# Reading a nanobody interface on GreA

The starting design was a nanobody (VHH) of 121 residues, seated against a helical face and an adjoining loop of the bacterial transcription elongation factor GreA. All structures and statements about binding here come from computed predictions, and none has been tested by experiment.

Target sequence: MTTSFLTREGFEALQKELDFLRDERREEIAERLHEAIIEGGELIENAEYEAAKNEQAFVEGRIKELEILLATARIVDEGVKQTGVIQVGTRVTIQEEDGEPEEYVIVGAAEANPSQGKVSNESPLGKALVNRRAGDTVTVNAPAGSFTVTILKVE

Starting nanobody: QVQLQESGGGLVQPGGSLRLSCAASGFTFSDDDMYWVRQAPEKGLEWVSVIYDFGGRTYYADSVKGRFTVSRDNAKNTLYLQMNSLKPEDAAQYYCAKVGRDGSGLESLVRGQGTQVTVSS

Predicted complex (target, then binder):
């Protein structure tokens, strides 16, 4: 059983996606499938039927994925900053040697989006930062090579 | 060769119940969506119910919701339709069906010979 760590906002967004897939997409696809059969009687439009079956498989796969993720998720409260220790939900400012400060939010893998500054706690950078404090210098062991960062701020 | 054989039809009074069965062979039953369709005299086929392979989800035509229940027993390769609170408008030849491919590769509805349900008082 894999535990996922989500912010409250992330959990709510994924729940909204799951509800949409269950309540609207799943039903829409089922209607397309049975209409293709009933209208033709003996004939099924191959391309339309195959497209709907493929879409069904995709939607049902995503539903199953979300159901497992949300059933095993633990919500991390972003508003609690009691210890100054980096964890999922923490906003952190770091600086590479000779670089400019960069701000990231540590999130679970399901919420990761590097282009928006959301770094997975399971990524090389995230692993190096979790459980650290402002003032720490840590080594990040990434596939492209190792580098060091200094933690300037934890919020 | 796909084979579907329906049974369990008969004469019943309005408000009565029947349970239809469909014995399946010649394909991997558990991998396929299974359908019930029906045909009243001088009418086209009407979709009644489906049970999908994904999680065994079921769907029903509006005219039968709440009265009919589709189920499957994959160990016995058998599809069922429990029909309760039967109405005269439910009288029809009932078929179980699946989507299959013909020799040209086109998909088509494959069904059995059907079983007759008659509702009269």
């Amino acid at each position: 059983m894999t535990t996922s760590f989500l912010t409250r906002e992330g959990f709510e967004a994924l729940q909204k996606e799951l509800d949409f897939l269950r309540d609207e997409r799943r039903e829409e696809i089922a209607e397309r499938l049975h209409e293709a059969i009933i209208e033709g009687g003996e004939l099924i439009e191959n391309a339309e039927y195959e497209a709907a079956k493929n879409e069904q498989a995709f939607v049902e796969g995503r539903i199953k994925e979300l159901e497992i993720l949300l059933a095993t998720a633990r919500i991390v409260d972003e508003g609690v900053k009691q210890t100054g220790v980096i964890q999922v939900g923490t906003r952190v400012t770091i600086q590479e040697e000779d670089g400019e400060p960069e701000e990231y939010v540590i999130v679970g893998a399901a919420e990761a989006n590097p282009s928006q500054g959301k770094v997975s706690n399971e990524s090389p950078l995230g692993k190096a930062l979790v459980n650290r404090r402002a003032g720490d210098t840590v080594t990040v062991n990434a596939p492209a090579g190792s580098f060091t960062v200094t933690i300037l701020k934890v919020e | 060769q796909v084979q579907l054989q329906e049974s369990g039809g008969g004469l019943v009074q309005p408000g009565g119940s029947l349970r239809l069965s469909c014995a399946a062979s010649g394909f991997t039953f558990s991998d396929d969506d299974m359908y019930w369709v029906r045909q009243a005299p001088e009418k086209g086929l009407e979709w009644v119910s489906v049970i999908y392979d994904f999680g065994g989800r079921t769907y029903y035509a509006d005219s039968v919701k709440g009265r009919f229940t589709v189920s499957r027993d994959n160990a016995k390769n058998t599809l069922y339709l429990q029909m309760n609170s039967l109405k005269p408008e439910d009288a029809a030849q009932y078929y179980c069906a699946k989507v299959g491919r013909d020799g040209s590769g086109l998909e088509s509805l494959v069904r059995g010979q059907g079983t007759q349900v008659t509702v009269s008082s």

Residues are numbered sequentially along each chain, not by an antibody scheme. In CDR1, Asp33 formed a salt bridge with target Lys53, and Tyr35 lay against target Ile37. CDR2 covered a helical patch that included GreA's Arg26, Leu33, Gln56 and Glu60, while CDR3 reached its Ile37, Ile44, Asn46, Tyr49 and Glu50. From the framework, Leu45 met target Gly41, and Trp47 met target His34 and Ile38.

Each variant was built from the best design so far, the incumbent, and compared with it.

## The CDRs across the helical face

The first variant had histidine in place of Phe54, which rested on target Gln56 and Glu60, and serine in place of Leu106, which touched target Asn46. It ranked about the same, so the starting design stayed. His54 kept the Glu60 contact, Ser106 found no lasting partner, and binder Tyr59 lost its hydrogen bond to target Glu27. Apparently neither original side chain was essential.

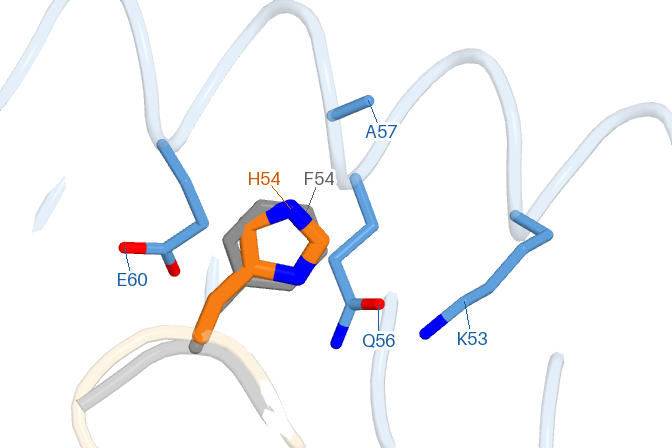
Histidine (orange) in place of Phe54 (gray), with target Lys53, Gln56, Ala57 and Glu60 in blue. Here and below, any dashes link polar atoms that lie close in one sampled model; the discussion ignores those that don't recur across predictions.

Next came tyrosine in place of Asp33, the partner of target Lys53, with phenylalanine in place of Leu106 beside target Asn46. Predicted binding was far weaker, and the nanobody could not be placed reliably. Loss of the charge pair was a plausible cause, although either bulky ring could have interfered.

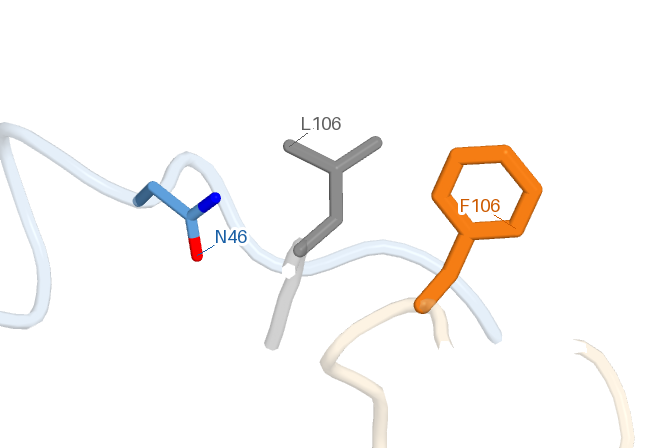
Phenylalanine in place of Leu106 near target Asn46, overlaid on the incumbent's pose.

Binder Tyr52 lay against target Leu33 and Gln56, and binder Leu109 against target Ile37. With asparagine in place of each, the design ranked much lower. No dependable pose emerged. Small amides probably covered these hydrophobic target residues poorly, but the two effects could not be separated.

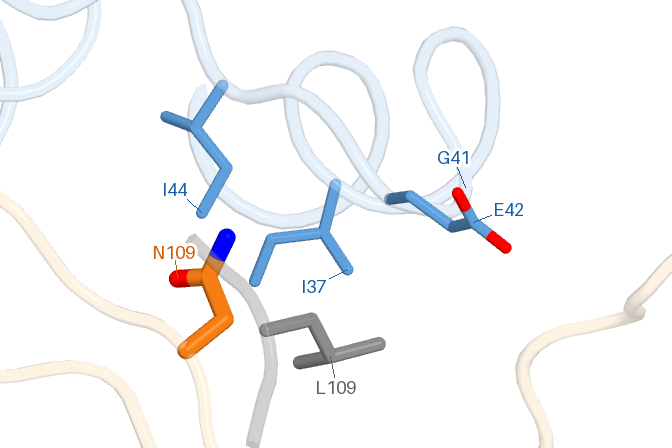
Asparagine in place of Leu109, overlaid on the incumbent's pose, with target Ile37, Gly41, Glu42 and Ile44.

Another variant put alanine in place of Tyr52, over target Leu33 and Gln56, and tyrosine in place of Arg57, which touched the likewise positive target Arg26. The modelled interaction became far weaker and its geometry uncertain. Any relief of charge repulsion was presumably outweighed by losing the ring at 52, the arginine's packing, or both.

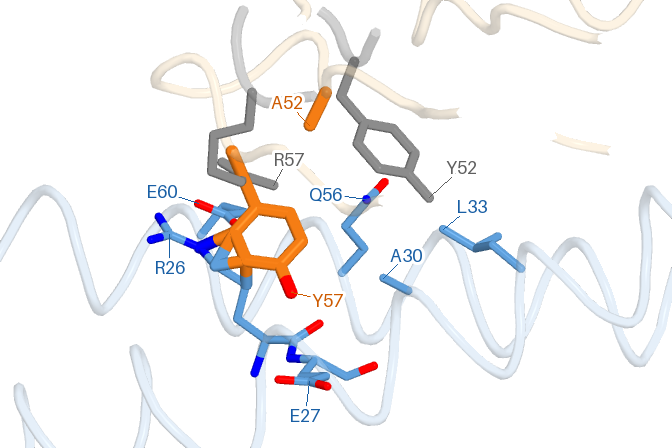
Alanine in place of Tyr52 and tyrosine in place of Arg57, with target residues including Arg26, Leu33, Gln56 and Glu60.

## Around target Lys53 and Ile37

Asparagine in place of Asp33 was a lone replacement at the salt bridge to target Lys53. This variant ranked far below the incumbent and had no trustworthy pose. Asparagine is nearly the same size and shape as aspartate but is neutral, so the result pointed to the negative charge as the important feature.

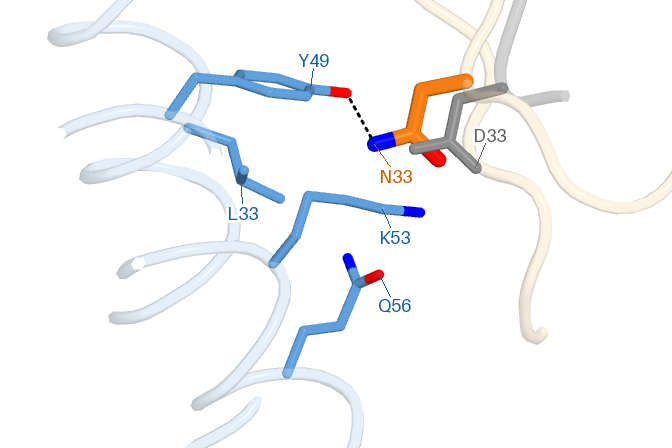
Asparagine in place of Asp33, with target Leu33, Tyr49, Lys53 and Gln56.

In CDR3, Val99 nestled against target Ile44 and Tyr49. Tyrosine in place of Val99 weakened predicted binding. The new contacts could not be read with confidence, but a space that suited a compact branched side chain may have been too tight for a ring.

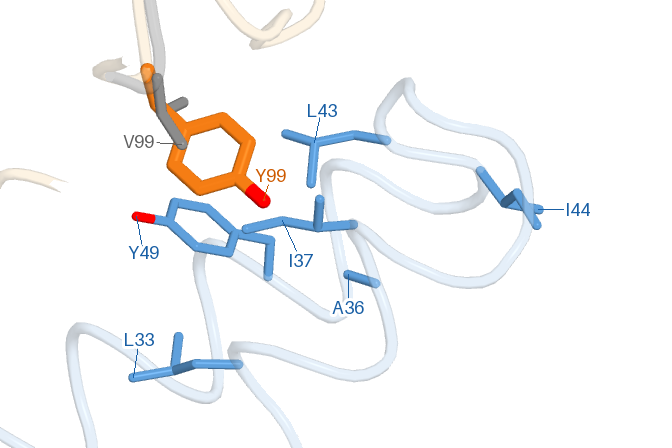
Tyrosine in place of Val99, with target residues including Ile37, Ile44 and Tyr49.

Glycine in place of Leu109 removed a side chain that leaned on target Ile37. The design ranked lower, and its position on GreA was uncertain. Glycine offers almost no hydrophobic surface and loosens the backbone, and either could have contributed.

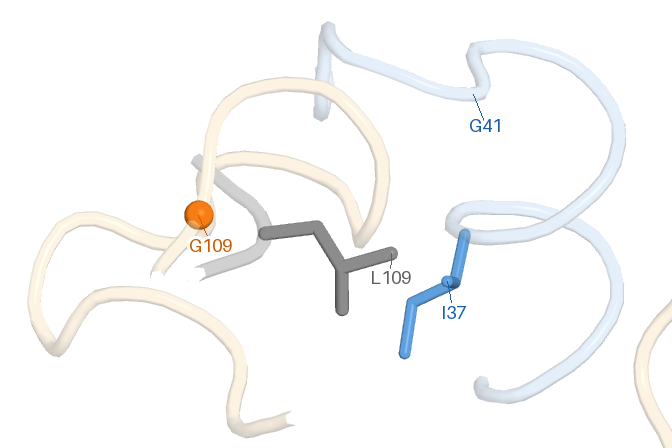
Glycine in place of Leu109, overlaid on the incumbent's pose beside target Ile37 and Gly41.

Histidine in place of Tyr52, the ring on target Leu33 and Gln56, was then paired with valine in place of Leu109, beside target Ile37. The modelled interaction grew stronger, and this variant became the incumbent. Val109 held on to Ile37 and also met target Gly40, whereas His52 only grazed target Ala30, Leu33 and Gln56. Binder Tyr35 gained contact with target His34, and binder Asp53 formed a salt bridge with target Lys53. Meanwhile, binder Tyr59 lost its hydrogen bond to target Glu27, and binder Glu107 left target Tyr49. The shorter valine may have let the surfaces settle together, though this pair alone could not assign the credit.

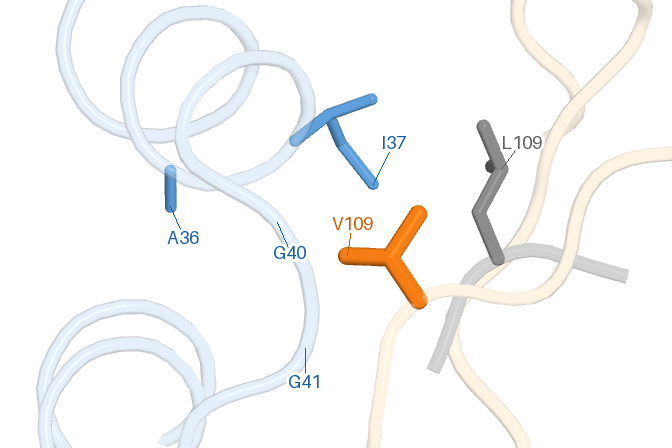
Valine in place of Leu109, with target Ala36, Ile37, Gly40 and Gly41.

## CDR1 and its neighbours at the interface

Binder Asp33 now hydrogen-bonded to target Tyr49 besides pairing with Lys53, and binder Tyr35 touched target His34, Ile37 and Tyr49. Threonine in place of Asp33, together with phenylalanine in place of Tyr35, made predicted binding much weaker. No reliable arrangement was found. The missing charge was a likely contributor, leaving the value of the tyrosine hydroxyl unresolved.

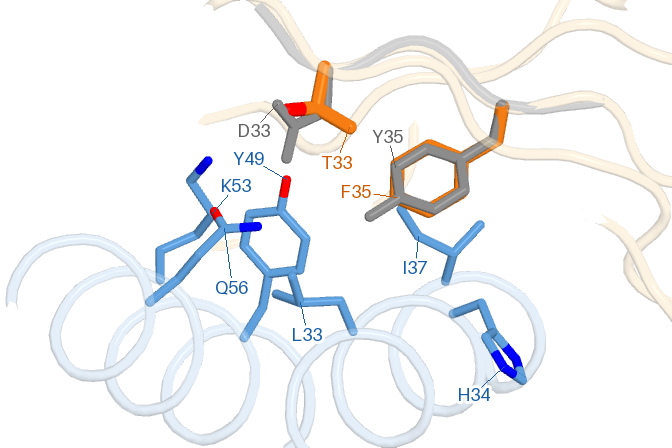
Threonine in place of Asp33 and phenylalanine in place of Tyr35, overlaid on the incumbent's pose near target His34, Ile37, Tyr49 and Lys53.

Tyrosine in place of His52 restored the original ring where histidine had brushed target Ala30, Leu33 and Gln56. The ranking hardly moved, and the incumbent kept histidine. Tyr52 settled on Leu33, but the salt bridge from binder Asp53 to target Lys53 disappeared, perhaps an even trade. Because this variant differed from the start only by Val109, valine probably accounted for the earlier gain.

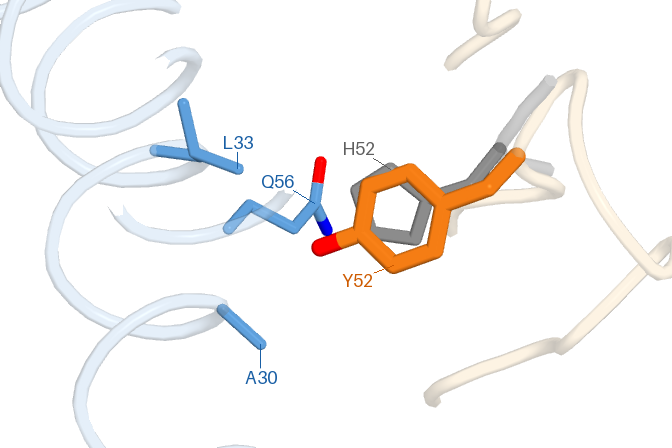
Tyrosine in place of His52, with target Ala30, Leu33 and Gln56.

Leucine in place of Asp33 and aspartate in place of Tyr35 changed the residues that together met target His34, Ile37, Tyr49 and Lys53. The result ranked far lower, without a credible pose. An acid at 35 apparently could not make up for losing both the acid at 33 and the aromatic ring.

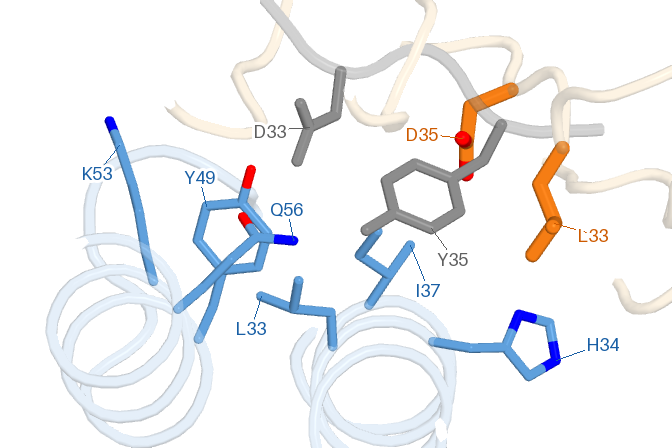
Leucine in place of Asp33 and aspartate in place of Tyr35, with target residues including His34, Ile37, Tyr49 and Lys53.

Methionine in place of Tyr35 altered only the side chain lying on target His34, Ile37 and Tyr49. The modelled interaction weakened sharply, and the nanobody's placement became doubtful. With Asp33 intact, this showed that position 35 mattered in its own right. A flexible hydrophobic chain probably could not reproduce tyrosine's flat face or its hydroxyl.

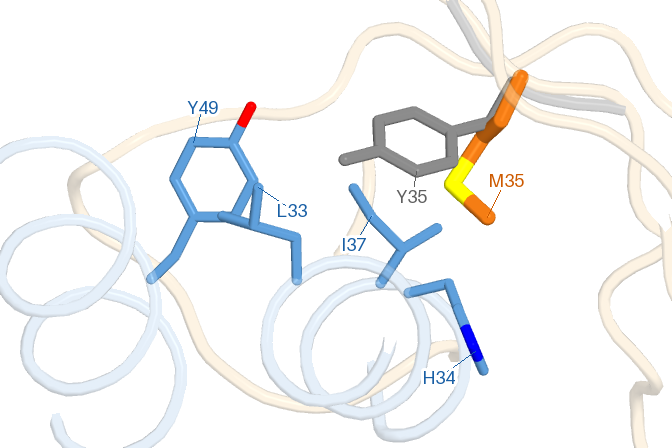
Methionine in place of Tyr35, overlaid on the incumbent's pose, with target Leu33, His34, Ile37 and Tyr49.

Tyrosine in place of His52, which lightly touched the patch around target Leu33, was next combined with threonine in place of Val109, which met target Ile37 and Gly40. Predicted binding was essentially unchanged, and neither replacement was kept. Tyr52 lay against target Leu33 and Gln56, while Thr109 only skimmed Ile37. Threonine shares valine's branched shape, which may explain why its polarity was tolerated.

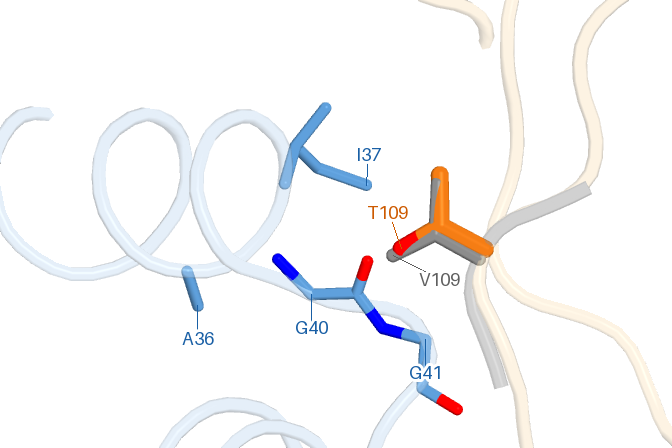
Threonine in place of Val109, with target Ala36, Ile37, Gly40 and Gly41.

Phenylalanine in place of Asp33 set a nonpolar ring where the acid had engaged target Tyr49 and Lys53. This design ranked much lower and gave no clear pose. Every variant lacking Asp33 had fared similarly, whatever the new side chain's size, consistent with a need for a carboxylate facing the lysine.

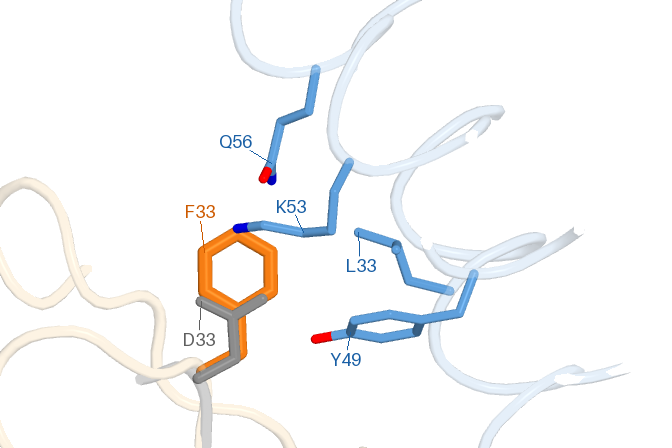
Phenylalanine in place of Asp33, overlaid on the incumbent's pose, with target Leu33, Tyr49, Lys53 and Gln56.

## CDR2 and the margins of the interface

Binder Arg57 sat against target Arg26, but by this stage it also formed a salt bridge with target Glu60. With phenylalanine in place of Arg57, predicted binding was weaker. The ring touched both target residues, binder His52 gained a hydrogen bond to target Gln56, and binder Tyr59 reached Arg26. The salt bridge was seemingly worth more than these additions and the relief of repulsion combined.

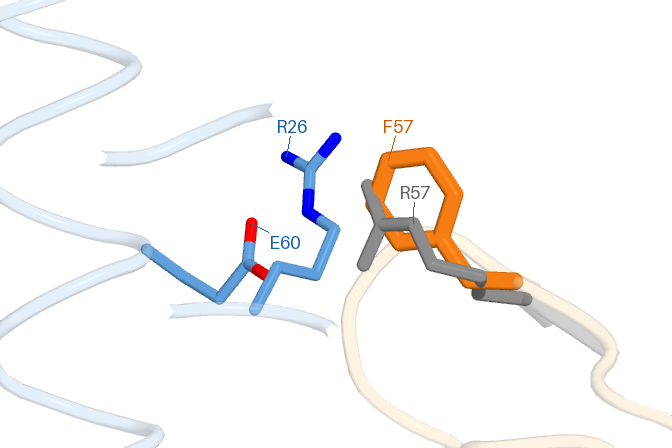
Phenylalanine in place of Arg57, with target Arg26 and Glu60.

Tyrosine in place of Asp32 changed a CDR1 residue that had no steady contact with GreA. The variant ranked higher and took over as incumbent. Tyr32 had no lasting partner either, but the pose shifted: binder Leu45 gained contacts with target Glu42 and Leu43, and binder Val109 moved from target Ile37 to Leu43. The effect was presumably indirect, and the contacts did not explain what drove the shift.

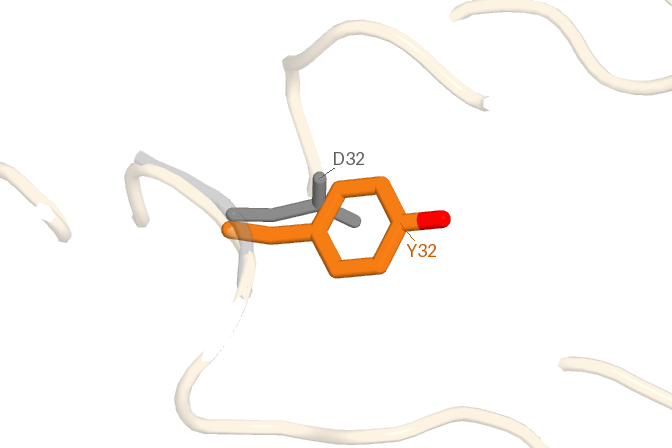
Tyrosine in place of Asp32, with no target residue near enough to draw.

In the shifted pose, binder His52 touched target Ala30 and hydrogen-bonded to target Gln56. Tyrosine in place of His52 strengthened the modelled interaction and was carried forward. The larger ring rested on target Leu33 and Gln56. This replacement had brought no gain earlier, so its benefit probably depended on the seating that came with Tyr32.

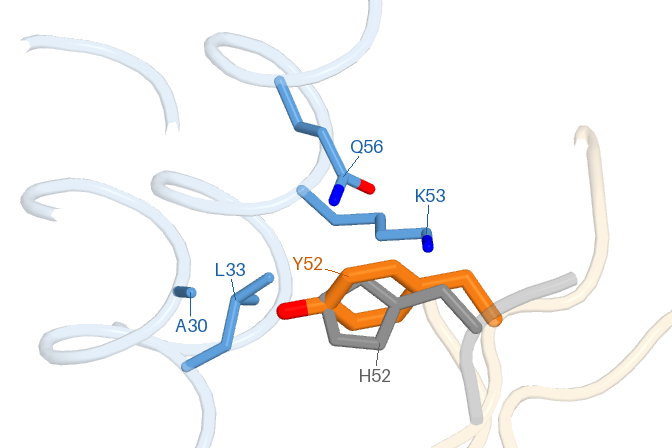
Tyrosine in place of His52, with target Ala30, Leu33, Lys53 and Gln56.

Isoleucine in place of Gly100 added bulk where CDR3 just brushed target Tyr49. Predicted binding weakened, and the incumbent stood. Ile100 made no consistent contact, and the pose moved. Binder Trp47 gained contact with target Ile38, while binder Val99 and the Glu107 backbone engaged target Ile44. However, binder Leu45 lost its packing against target Gly41 and Glu42 and its backbone hydrogen bond to Gly41. Losing glycine's flexibility may have reshaped CDR3 at the expense of this framework contact.

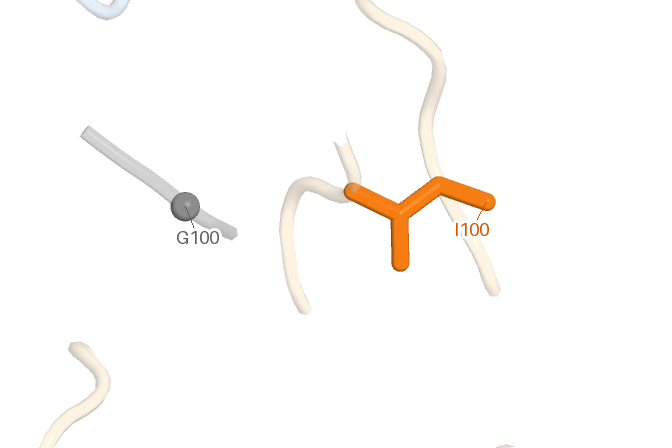
Isoleucine in place of Gly100, with the earlier binder overlaid on the new pose and no target residue near enough to draw.

## The interface as a whole

The best design overall carried tyrosine in place of Asp32 and valine in place of Leu109, with position 52 back at its original tyrosine. It ranked far higher than the start, although its interface was predicted with only moderate confidence.

Final nanobody: QVQLQESGGGLVQPGGSLRLSCAASGFTFSDYDMYWVRQAPEKGLEWVSVIYDFGGRTYYADSVKGRFTVSRDNAKNTLYLQMNSLKPEDAAQYYCAKVGRDGSGLESVVRGQGTQVTVSS

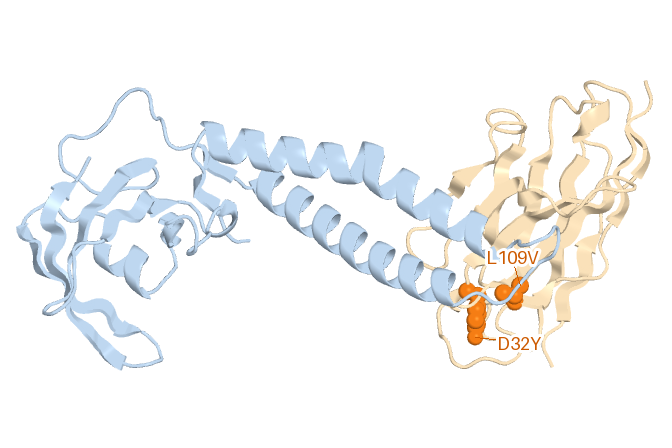
The whole final complex, with GreA pale blue, the nanobody pale orange and the side chains that differ from the start as orange spheres.

The predictions most clearly favored aspartate at binder position 33, facing target Lys53 and Tyr49, and tyrosine at 35, against target His34, Ile37 and Tyr49. In CDR2 they favored Arg57 paired with target Glu60 and a ring at 52, ultimately tyrosine over target Leu33 and Gln56. Binder Asp53 also paired with target Lys53. Along GreA's loop, the preferred arrangement used framework Leu45 and a compact branched residue at 109, with Tyr32 apparently helping indirectly. Binder positions 54 and 106 tolerated histidine and serine.

The predictions disfavored removing the charge at binder position 33, the ring at 35 or the side chain at 109, as well as exchanging Arg57 for a nonpolar ring or adding bulk at 99 or 100. Overall, they favored an acid and aromatic rings against GreA's helices, with small side chains at those three CDR3 positions.